# Reading a minibinder interface, one substitution at a time

The target is a bacterial DUF427 domain-containing protein, and the starting design is a helical minibinder of 76 residues.

Target sequence: MTQGHTITIDKSGERVRVVRDGQILAESDRALVLRETGCPPRYYLPPEDVRLDLLAASDTHTHCPFKGTASYWSLPGAADLAWAYPDPKPGVAEIKDHLCFYDVEVF

Starting design: GQPEELELSLEQVRELFRRFLEAMLEENGKSAEDLTEEEIDRFFNDFRGYMRQNYGPSYASISFELLRAFLEEALP

In silico complex, binder last:
Amino acid sequence: MTQGHTITIDKSGERVRVVRDGQILAESDRALVLRETGCPPRYYLPPEDVRLDLLAASDTHTHCPFKGTASYWSLPGAADLAWAYPDPKPGVAEIKDHLCFYDVEVF
Amino acid sequence: GQPEELELSLEQVRELFRRFLEAMLEENGKSAEDLTEEEIDRFFNDFRGYMRQNYGPSYASISFELLRAFLEEALP
Repeated sequence: MTQGHTITIDKSGERVRVVRDGQILAESDRALVLRETGCPPRYYLPPEDVRLDLLAASDTHTHCPFKGTASYWSLPGAADLAWAYPDPKPGVAEIKDHLCFYDVEVF
Repeated sequence: GQPEELELSLEQVRELFRRFLEAMLEENGKSAEDLTEEEIDRFFNDFRGYMRQNYGPSYASISFELLRAFLEEALP
């Protein structure tokens, strides 16, 4: 169990899109997919492919012992809908500054 | 489609978290008295953040398998 907890990060190879209330918030062919034991896969998008101009930085920060400290972004009606790790732990360095959303469309 | 509408209250989740934390510390020859209440609250809030990242903001439950892995990495 303790020795079986792993995280892998790979280039997804898929097109990933984030849409909310008819607005495209992000779309990328360069997403990384993070796979973690016991967790659903999560797509981390390069910041260049995210409409950060539409999002508001949040005061929320959470600490993951595996990944580091997450910063969050919000929209009206959708608090903390996205996060990123600006200073990730060495084992997940590849996701630095990549944004992850709760819900994505994968093509 | 959401799963069944069973939700634990925040207080119930906190209690389960604390009991699990105490058991893990005891397994390793330690006590919850080695941590301040502020540290325990921080671990709890961070674990909730971890669960919400993985399962969404509307779930209020605990994966004990993930909690064990989380605490094994987070605790000194």

The binder meets the target mainly through helices 2 and 4. On helix 2, Asp46 hydrogen bonds to the backbone of the target's His63, while Tyr50 bonds to its Glu36 and rests against its Cys64 and Phe66. The binder's Gln53 reaches the target's Tyr72, Trp83 and Tyr85, and Asn54 and Tyr55 beside it lie along the target's Gly38–Pro40 loop. Helix 4 covers part of that loop with Leu66 and meets the target's Pro65 with Phe70, Glu73 and Ala74.

Every structure and binding change described here is a computer's prediction, not an experimental observation. Each step makes one substitution in the reference, the best design so far.

## 1. Tyr50 to His

Changing the binder's Tyr50 to His has a strongly negative predicted effect. Tyrosine bonds to the target's Glu36 and packs against Cys64 and Phe66, whereas the histidine variant cannot be placed reliably on the target. The smaller, more polar ring probably fills this space poorly.

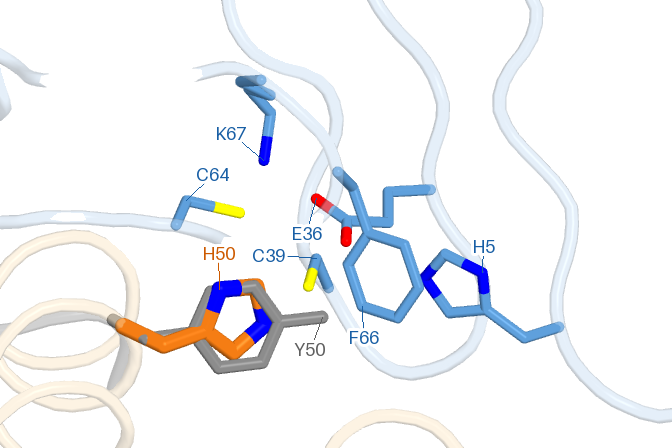
Tyr50 to His near the target's Glu36, Cys64 and Phe66, with the old side chain gray, the new one orange and target residues blue. These views use one predicted model apiece and draw its polar contacts as dashes; the discussion ignores those that don't recur across predictions.

## 2. Arg52 to Pro

With Pro replacing Arg52 in helix 2, the predicted effect is sharply negative. Arginine only grazes the target's Tyr102, yet no dependable binding arrangement emerges with proline. Proline lacks the backbone NH that a helix needs, so it may distort the segment carrying the neighboring contacts.

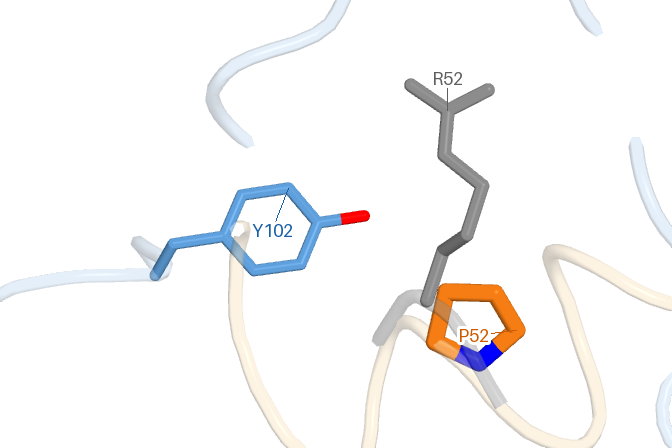
Arg52 to Pro beside the target's Tyr102.

## 3. Tyr55 to Thr

Substituting Thr for the binder's Tyr55 gives a large negative predicted effect. Tyrosine bonds to the backbone of the target's Gly38 and lies against Pro40, while threonine merely brushes Arg42, apparently too short to do either job.

Elsewhere, the binder's Asp46 loses its bond to the target's His63. Binder Arg52 gains a salt bridge to target Asp80 and a backbone hydrogen bond to Tyr102, but these do not compensate.

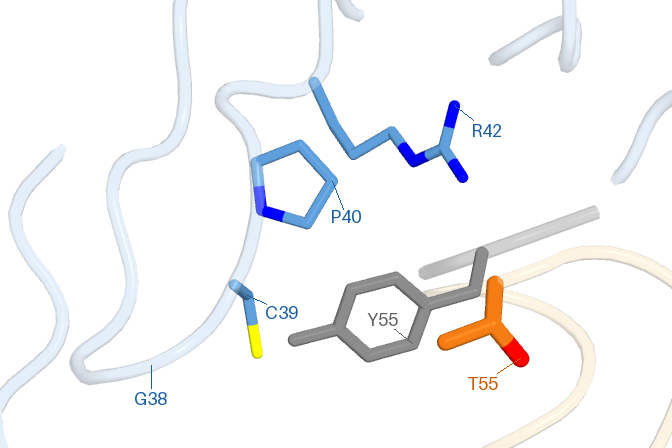
Tyr55 to Thr near the target's Gly38, Pro40 and Arg42.

## 4. Asn54 to Asp

The predicted effect of turning the binder's Asn54 into Asp is strongly negative. Both residues pack against the target's Cys39 and make a backbone hydrogen bond to its Arg42. However, the binder's Asp46 lets go of target His63, and its Tyr55 leaves target Pro40, even as its Arg52 again picks up Asp80 and Tyr102.

The two side chains have almost the same shape, so the likely problem is an acid replacing a neutral amide in a partly covered spot.

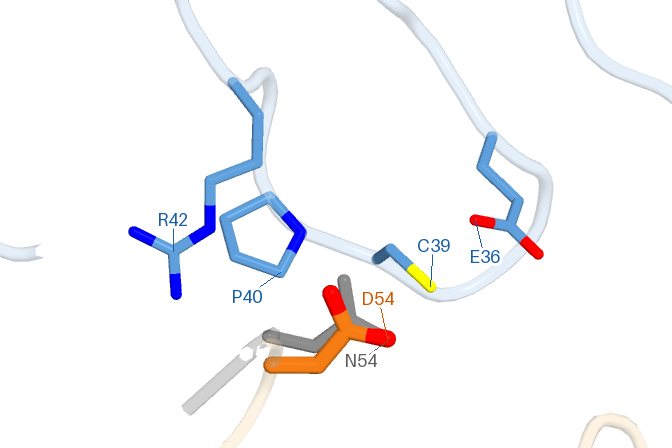
Asn54 to Asp among the target's Glu36, Cys39, Pro40 and Arg42.

## 5. Phe70 to Tyr

On helix 4, Phe70 to Tyr has a negative predicted effect. Either ring sits against the target's Pro65, so the contacts do not explain the decline. The added hydroxyl may give up water without finding a partner.

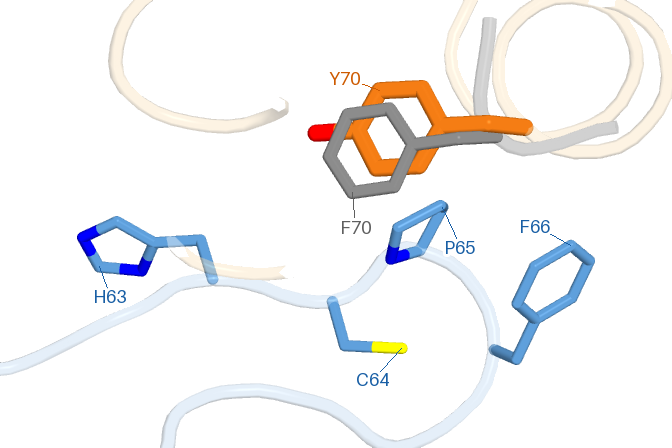
Phe70 to Tyr near the target's Pro65 and Phe66.

## 6. Arg52 to Tyr

Putting Tyr in place of the binder's Arg52 is predicted to have a heavily negative effect. Where arginine hardly meets the target, tyrosine packs against its Thr60, Thr62, Tyr72 and Asp80, hydrogen bonds to Asp80 and makes a backbone bond to Tyr102.

The whole binder also moves. Its Phe20 and Ala23 gain contacts, but its Tyr50 parts from the target's Glu36 and its Asp46 loses the bond to His63. Accommodating the ring may cost more than it returns: a longer contact list need not mean a better design.

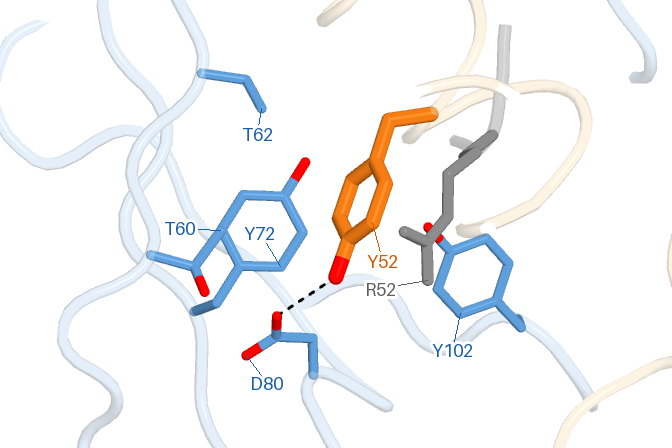
Arg52 to Tyr with the target's Thr60, Thr62, Tyr72, Asp80 and Tyr102.

## 7. Tyr55 to Val

Val at the binder's Tyr55 produces a large negative predicted effect. Like threonine, it gives up the target's Gly38 and Pro40 for a glancing touch on Arg42, and the binder's Asn54 also loses its backbone bond to Arg42. Polar and nonpolar replacements both fare badly, which points to tyrosine's reach and ring as the missing features.

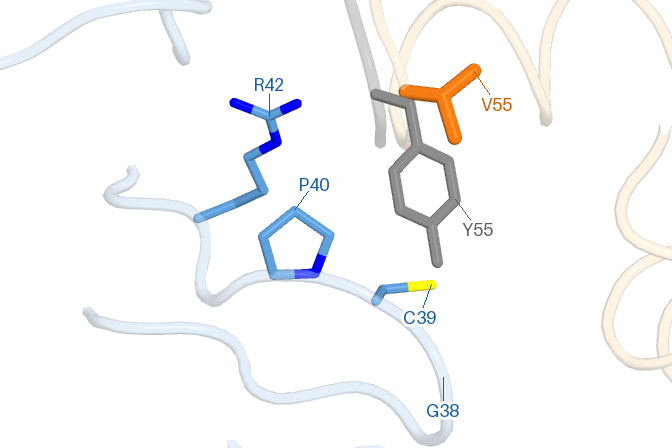
Tyr55 to Val near the target's Gly38, Pro40 and Arg42.

## 8. Leu66 to Asn

For Leu66 to Asn in helix 4, the predicted effect is negative. Leucine fits against the target's Gly38 and Cys39, while asparagine only skims these and Thr37. A shorter, polar side chain seems a poorer cover for this loop.

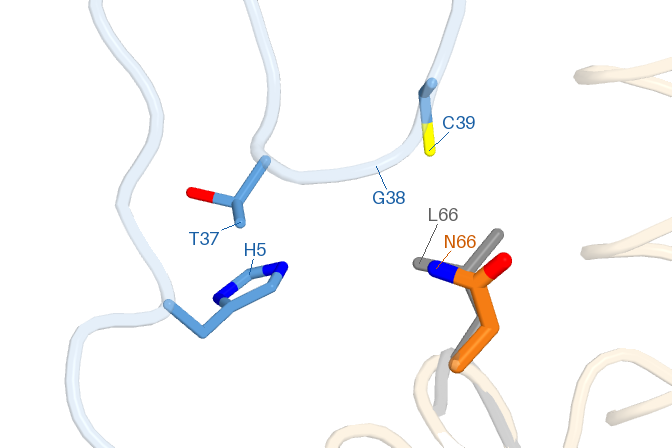
Leu66 to Asn beside the target's Thr37, Gly38 and Cys39.

## 9. Asp46 to Asn

Swapping the binder's Asp46 for Asn has an essentially neutral predicted effect. Asparagine keeps both the packing against the target's His63 and the hydrogen bond to its backbone, suggesting that this contact needs no charge. With nothing gained, the reference keeps Asp.

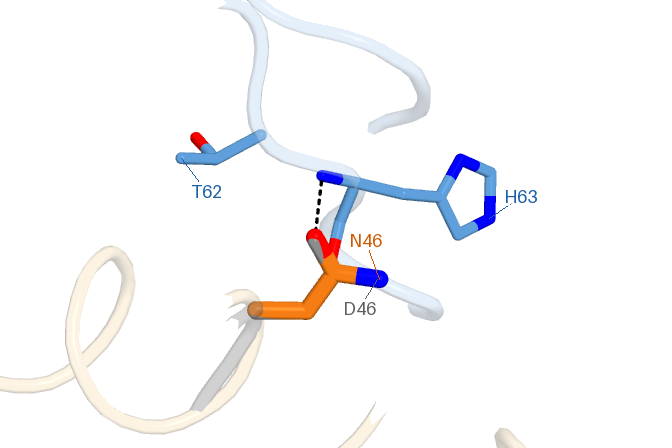
Asp46 to Asn next to the target's Thr62 and His63.

## 10. Gln2 to Pro

Near the binder's N-terminus, Gln2 to Pro has a positive predicted effect. Neither residue makes lasting contact with the target, so the interface offers no explanation. Proline might stiffen this loop, though that is speculation. The Pro2 variant becomes the reference.

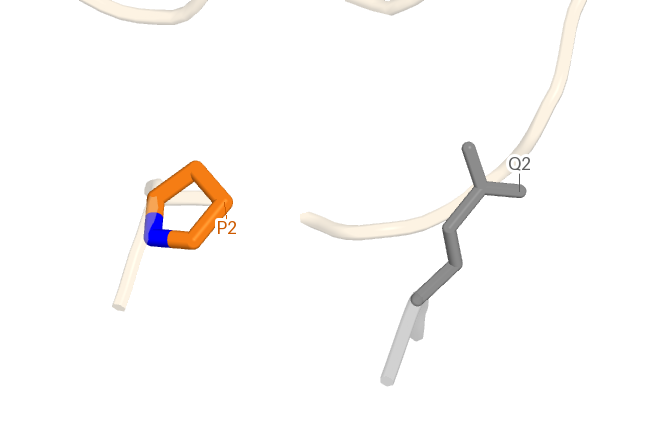
Gln2 to Pro, with the old binder overlaid on the new pose and no target residue close enough to draw.

## 11. Phe64 to Asp

When Asp replaces Phe64 in helix 4, the predicted effect is strongly negative. Neither side chain holds a contact with the target, so the cause may lie within the binder. Trading a large hydrophobic ring for a small acid could loosen the packing that positions its helices.

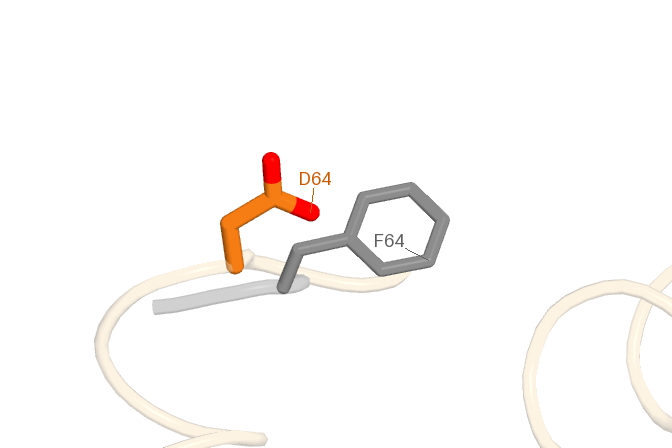
Phe64 to Asp, with no target residue near enough to show.

## 12. Leu66 to Gly

Cutting the binder's Leu66 down to Gly has a severely negative predicted effect. Leucine lies against the target's Gly38 and Cys39, and the glycine variant has no trustworthy placement. Glycine removes the side chain entirely and tends to destabilize helices, which may be why it costs more than asparagine.

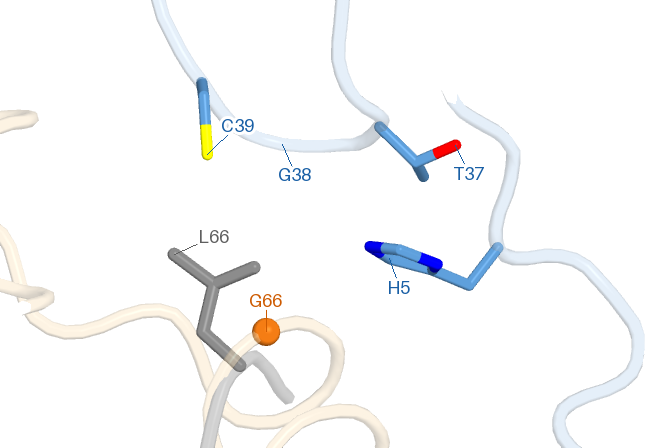
Leu66 to Gly beside the target's Thr37, Gly38 and Cys39.

## 13. Asp46 to Asn

The binder's Asp46 goes to Asn again, now alongside Pro2, and the predicted effect is negligible. The packing and backbone hydrogen bond with the target's His63 survive as before. Asp46 stays in the reference.

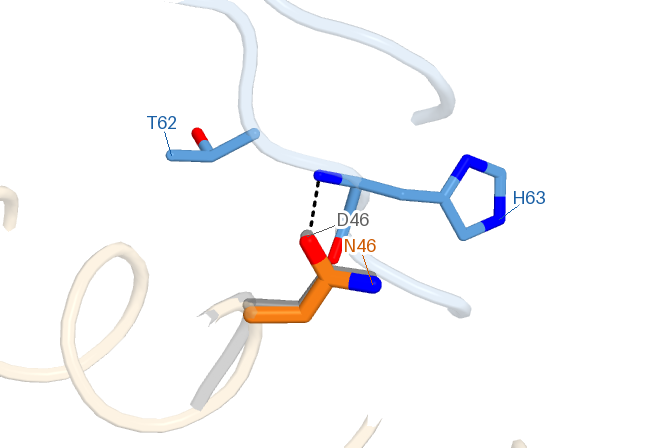
Asp46 to Asn by the target's Thr62 and His63.

## 14. Gln53 to Glu

A strongly negative predicted effect follows from changing the binder's Gln53 to Glu. Glutamine hydrogen bonds to the target's Tyr72, Trp83 and Tyr85, packs against Trp83 and makes a backbone bond to Arg42. With glutamate, the complex cannot be modelled with confidence.

Glutamate has nearly the same shape, but its side chain cannot donate hydrogen bonds, and its negative charge probably sits poorly among electron-rich aromatic rings.

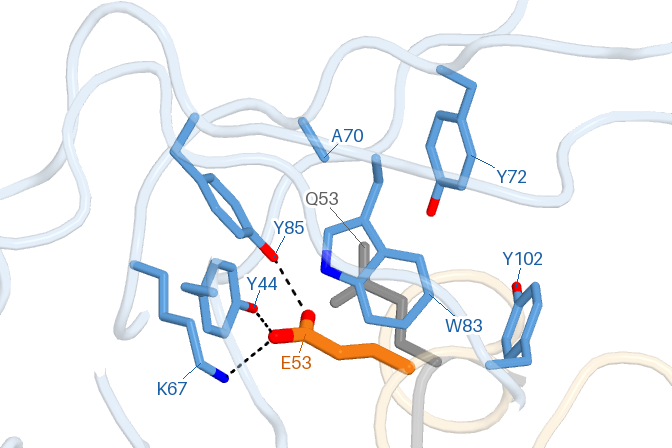
Gln53 to Glu among the target's Tyr72, Trp83 and Tyr85.

## 15. Gln53 to Arg

With Arg replacing the binder's Gln53, the predicted effect is positive. Arginine retains the bonds to the target's Tyr72 and Tyr85 and the backbone bond to Arg42. It drops the hydrogen bond to Trp83, adds one to Thr62 and packs against Ala70, Tyr72 and Trp83. A long, positively charged hydrogen bond donor plausibly suits this aromatic pocket, consistent with glutamate's poor showing.

The binder also resettles, which may contribute. Its Glu4, Leu6 and Phe20 now meet the target's Tyr102, Pro40 and Pro65, respectively, while its Tyr50 leaves Glu36 and its Leu66 leaves Cys39. Arg53 joins Pro2 in the reference.

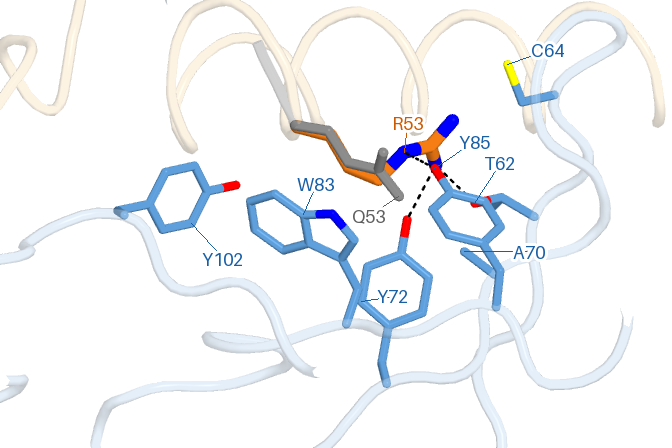
Gln53 to Arg with the target's Thr62, Ala70, Tyr72, Trp83 and Tyr85.

## 16. Gly56 to Gln

In the loop after helix 2, Gly56 to Gln has a large negative predicted effect. Glycine only just reaches the target's Tyr102, and the glutamine variant finds no convincing fit. The turn may need glycine's backbone freedom, or there may be no room for a side chain.

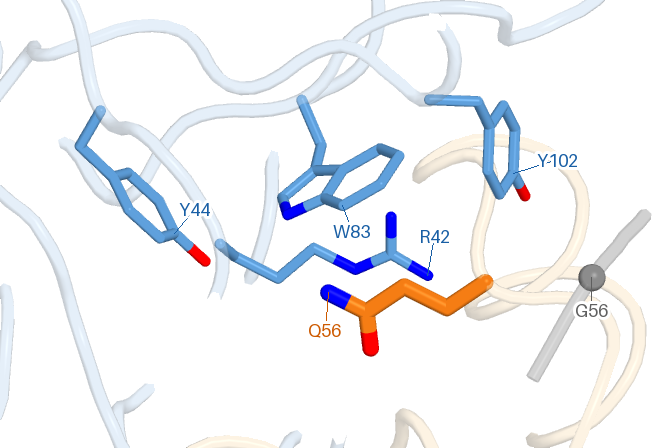
Gly56 to Gln near the target's Arg42, Trp83 and Tyr102, with the variant overlaid on the earlier design's pose.

## 17. Tyr55 to Ser

The predicted effect of Ser in place of the binder's Tyr55 is steeply negative. Tyrosine holds the target's Gly38 backbone and Pro40, while the serine variant's position is uncertain. As threonine suggested, a hydroxyl seems of little use without the ring that carries it to the loop.

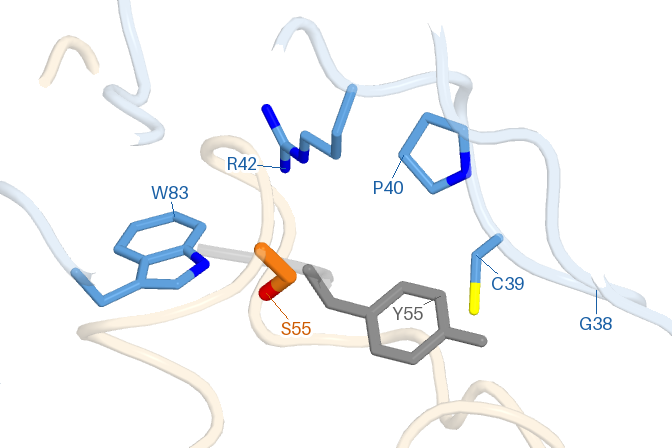
Tyr55 to Ser near the target's Gly38 and Pro40, with the variant superimposed on the earlier design's pose.

## 18. Arg19 to Glu

On helix 1, Arg19 to Glu carries a strongly negative predicted effect. Arginine makes only light contact with the target's His5 and Thr37, yet glutamate leaves no reliable model of the complex. Such faint contacts do not account for the loss, though the charge reversal could upset an already acidic binder.

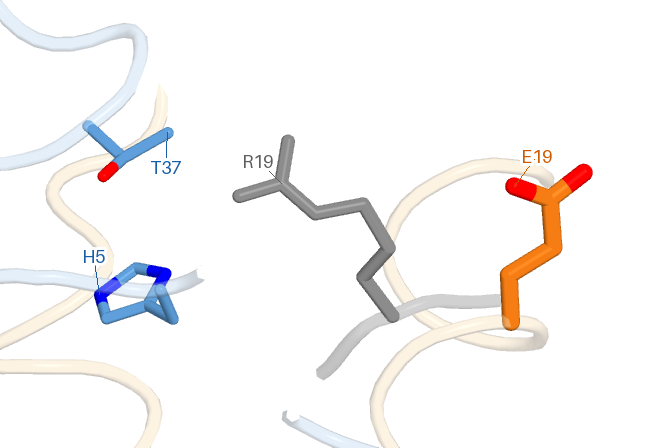
Arg19 to Glu near the target's His5 and Thr37, with the variant placed on the earlier design's pose.

## What this target wants from a binder

The best design carries Gln2 to Pro and Gln53 to Arg. It is predicted to bind far better than the start, with a confidently modelled interface.

Final design: GPPEELELSLEQVRELFRRFLEAMLEENGKSAEDLTEEEIDRFFNDFRGYMRRNYGPSYASISFELLRAFLEEALP

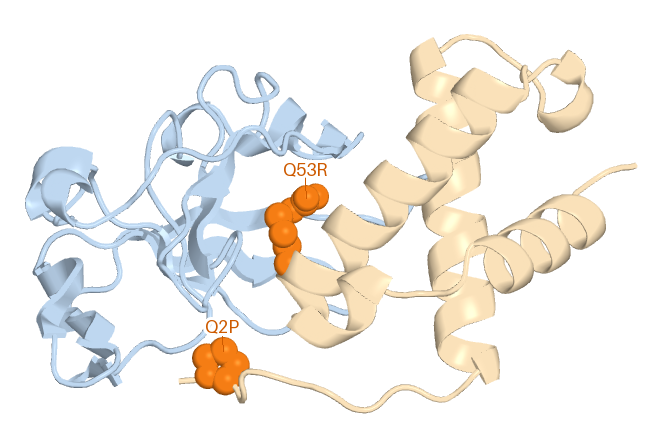
The whole final complex, with the target pale blue, the binder pale orange and the side chains that differ from the start as orange spheres.

In this model, helix 1 covers the target's His63, Pro65 and Phe66, with the binder's Glu27 forming a salt bridge to target Lys89. The binder's Arg52 pairs with target Asp80, and helix 4 is no longer a prominent contact.

The predictions favor an interface built around helix 2. Binder position 53 does best with arginine, reaching into the target's Tyr72, Trp83 and Tyr85 pocket. Position 55 favors tyrosine, long enough to bond to the target's Gly38 and cover Pro40, and position 50 prefers tyrosine to histidine against target Phe66. Position 54 favors neutral asparagine and position 52 arginine, while position 46 accepts either Asp or Asn against the target's His63 backbone.

Around that core, the predictions favor keeping the binder's Gly56, Arg19 and Pro2, along with the hydrophobic Phe64, Leu66 and Phe70, although those three were tested only before the shift that came with Arg53. They argue against new acids at 19, 53, 54 or 64, small side chains at 55, proline or tyrosine at 52, and assuming that a residue with little target contact is free to change.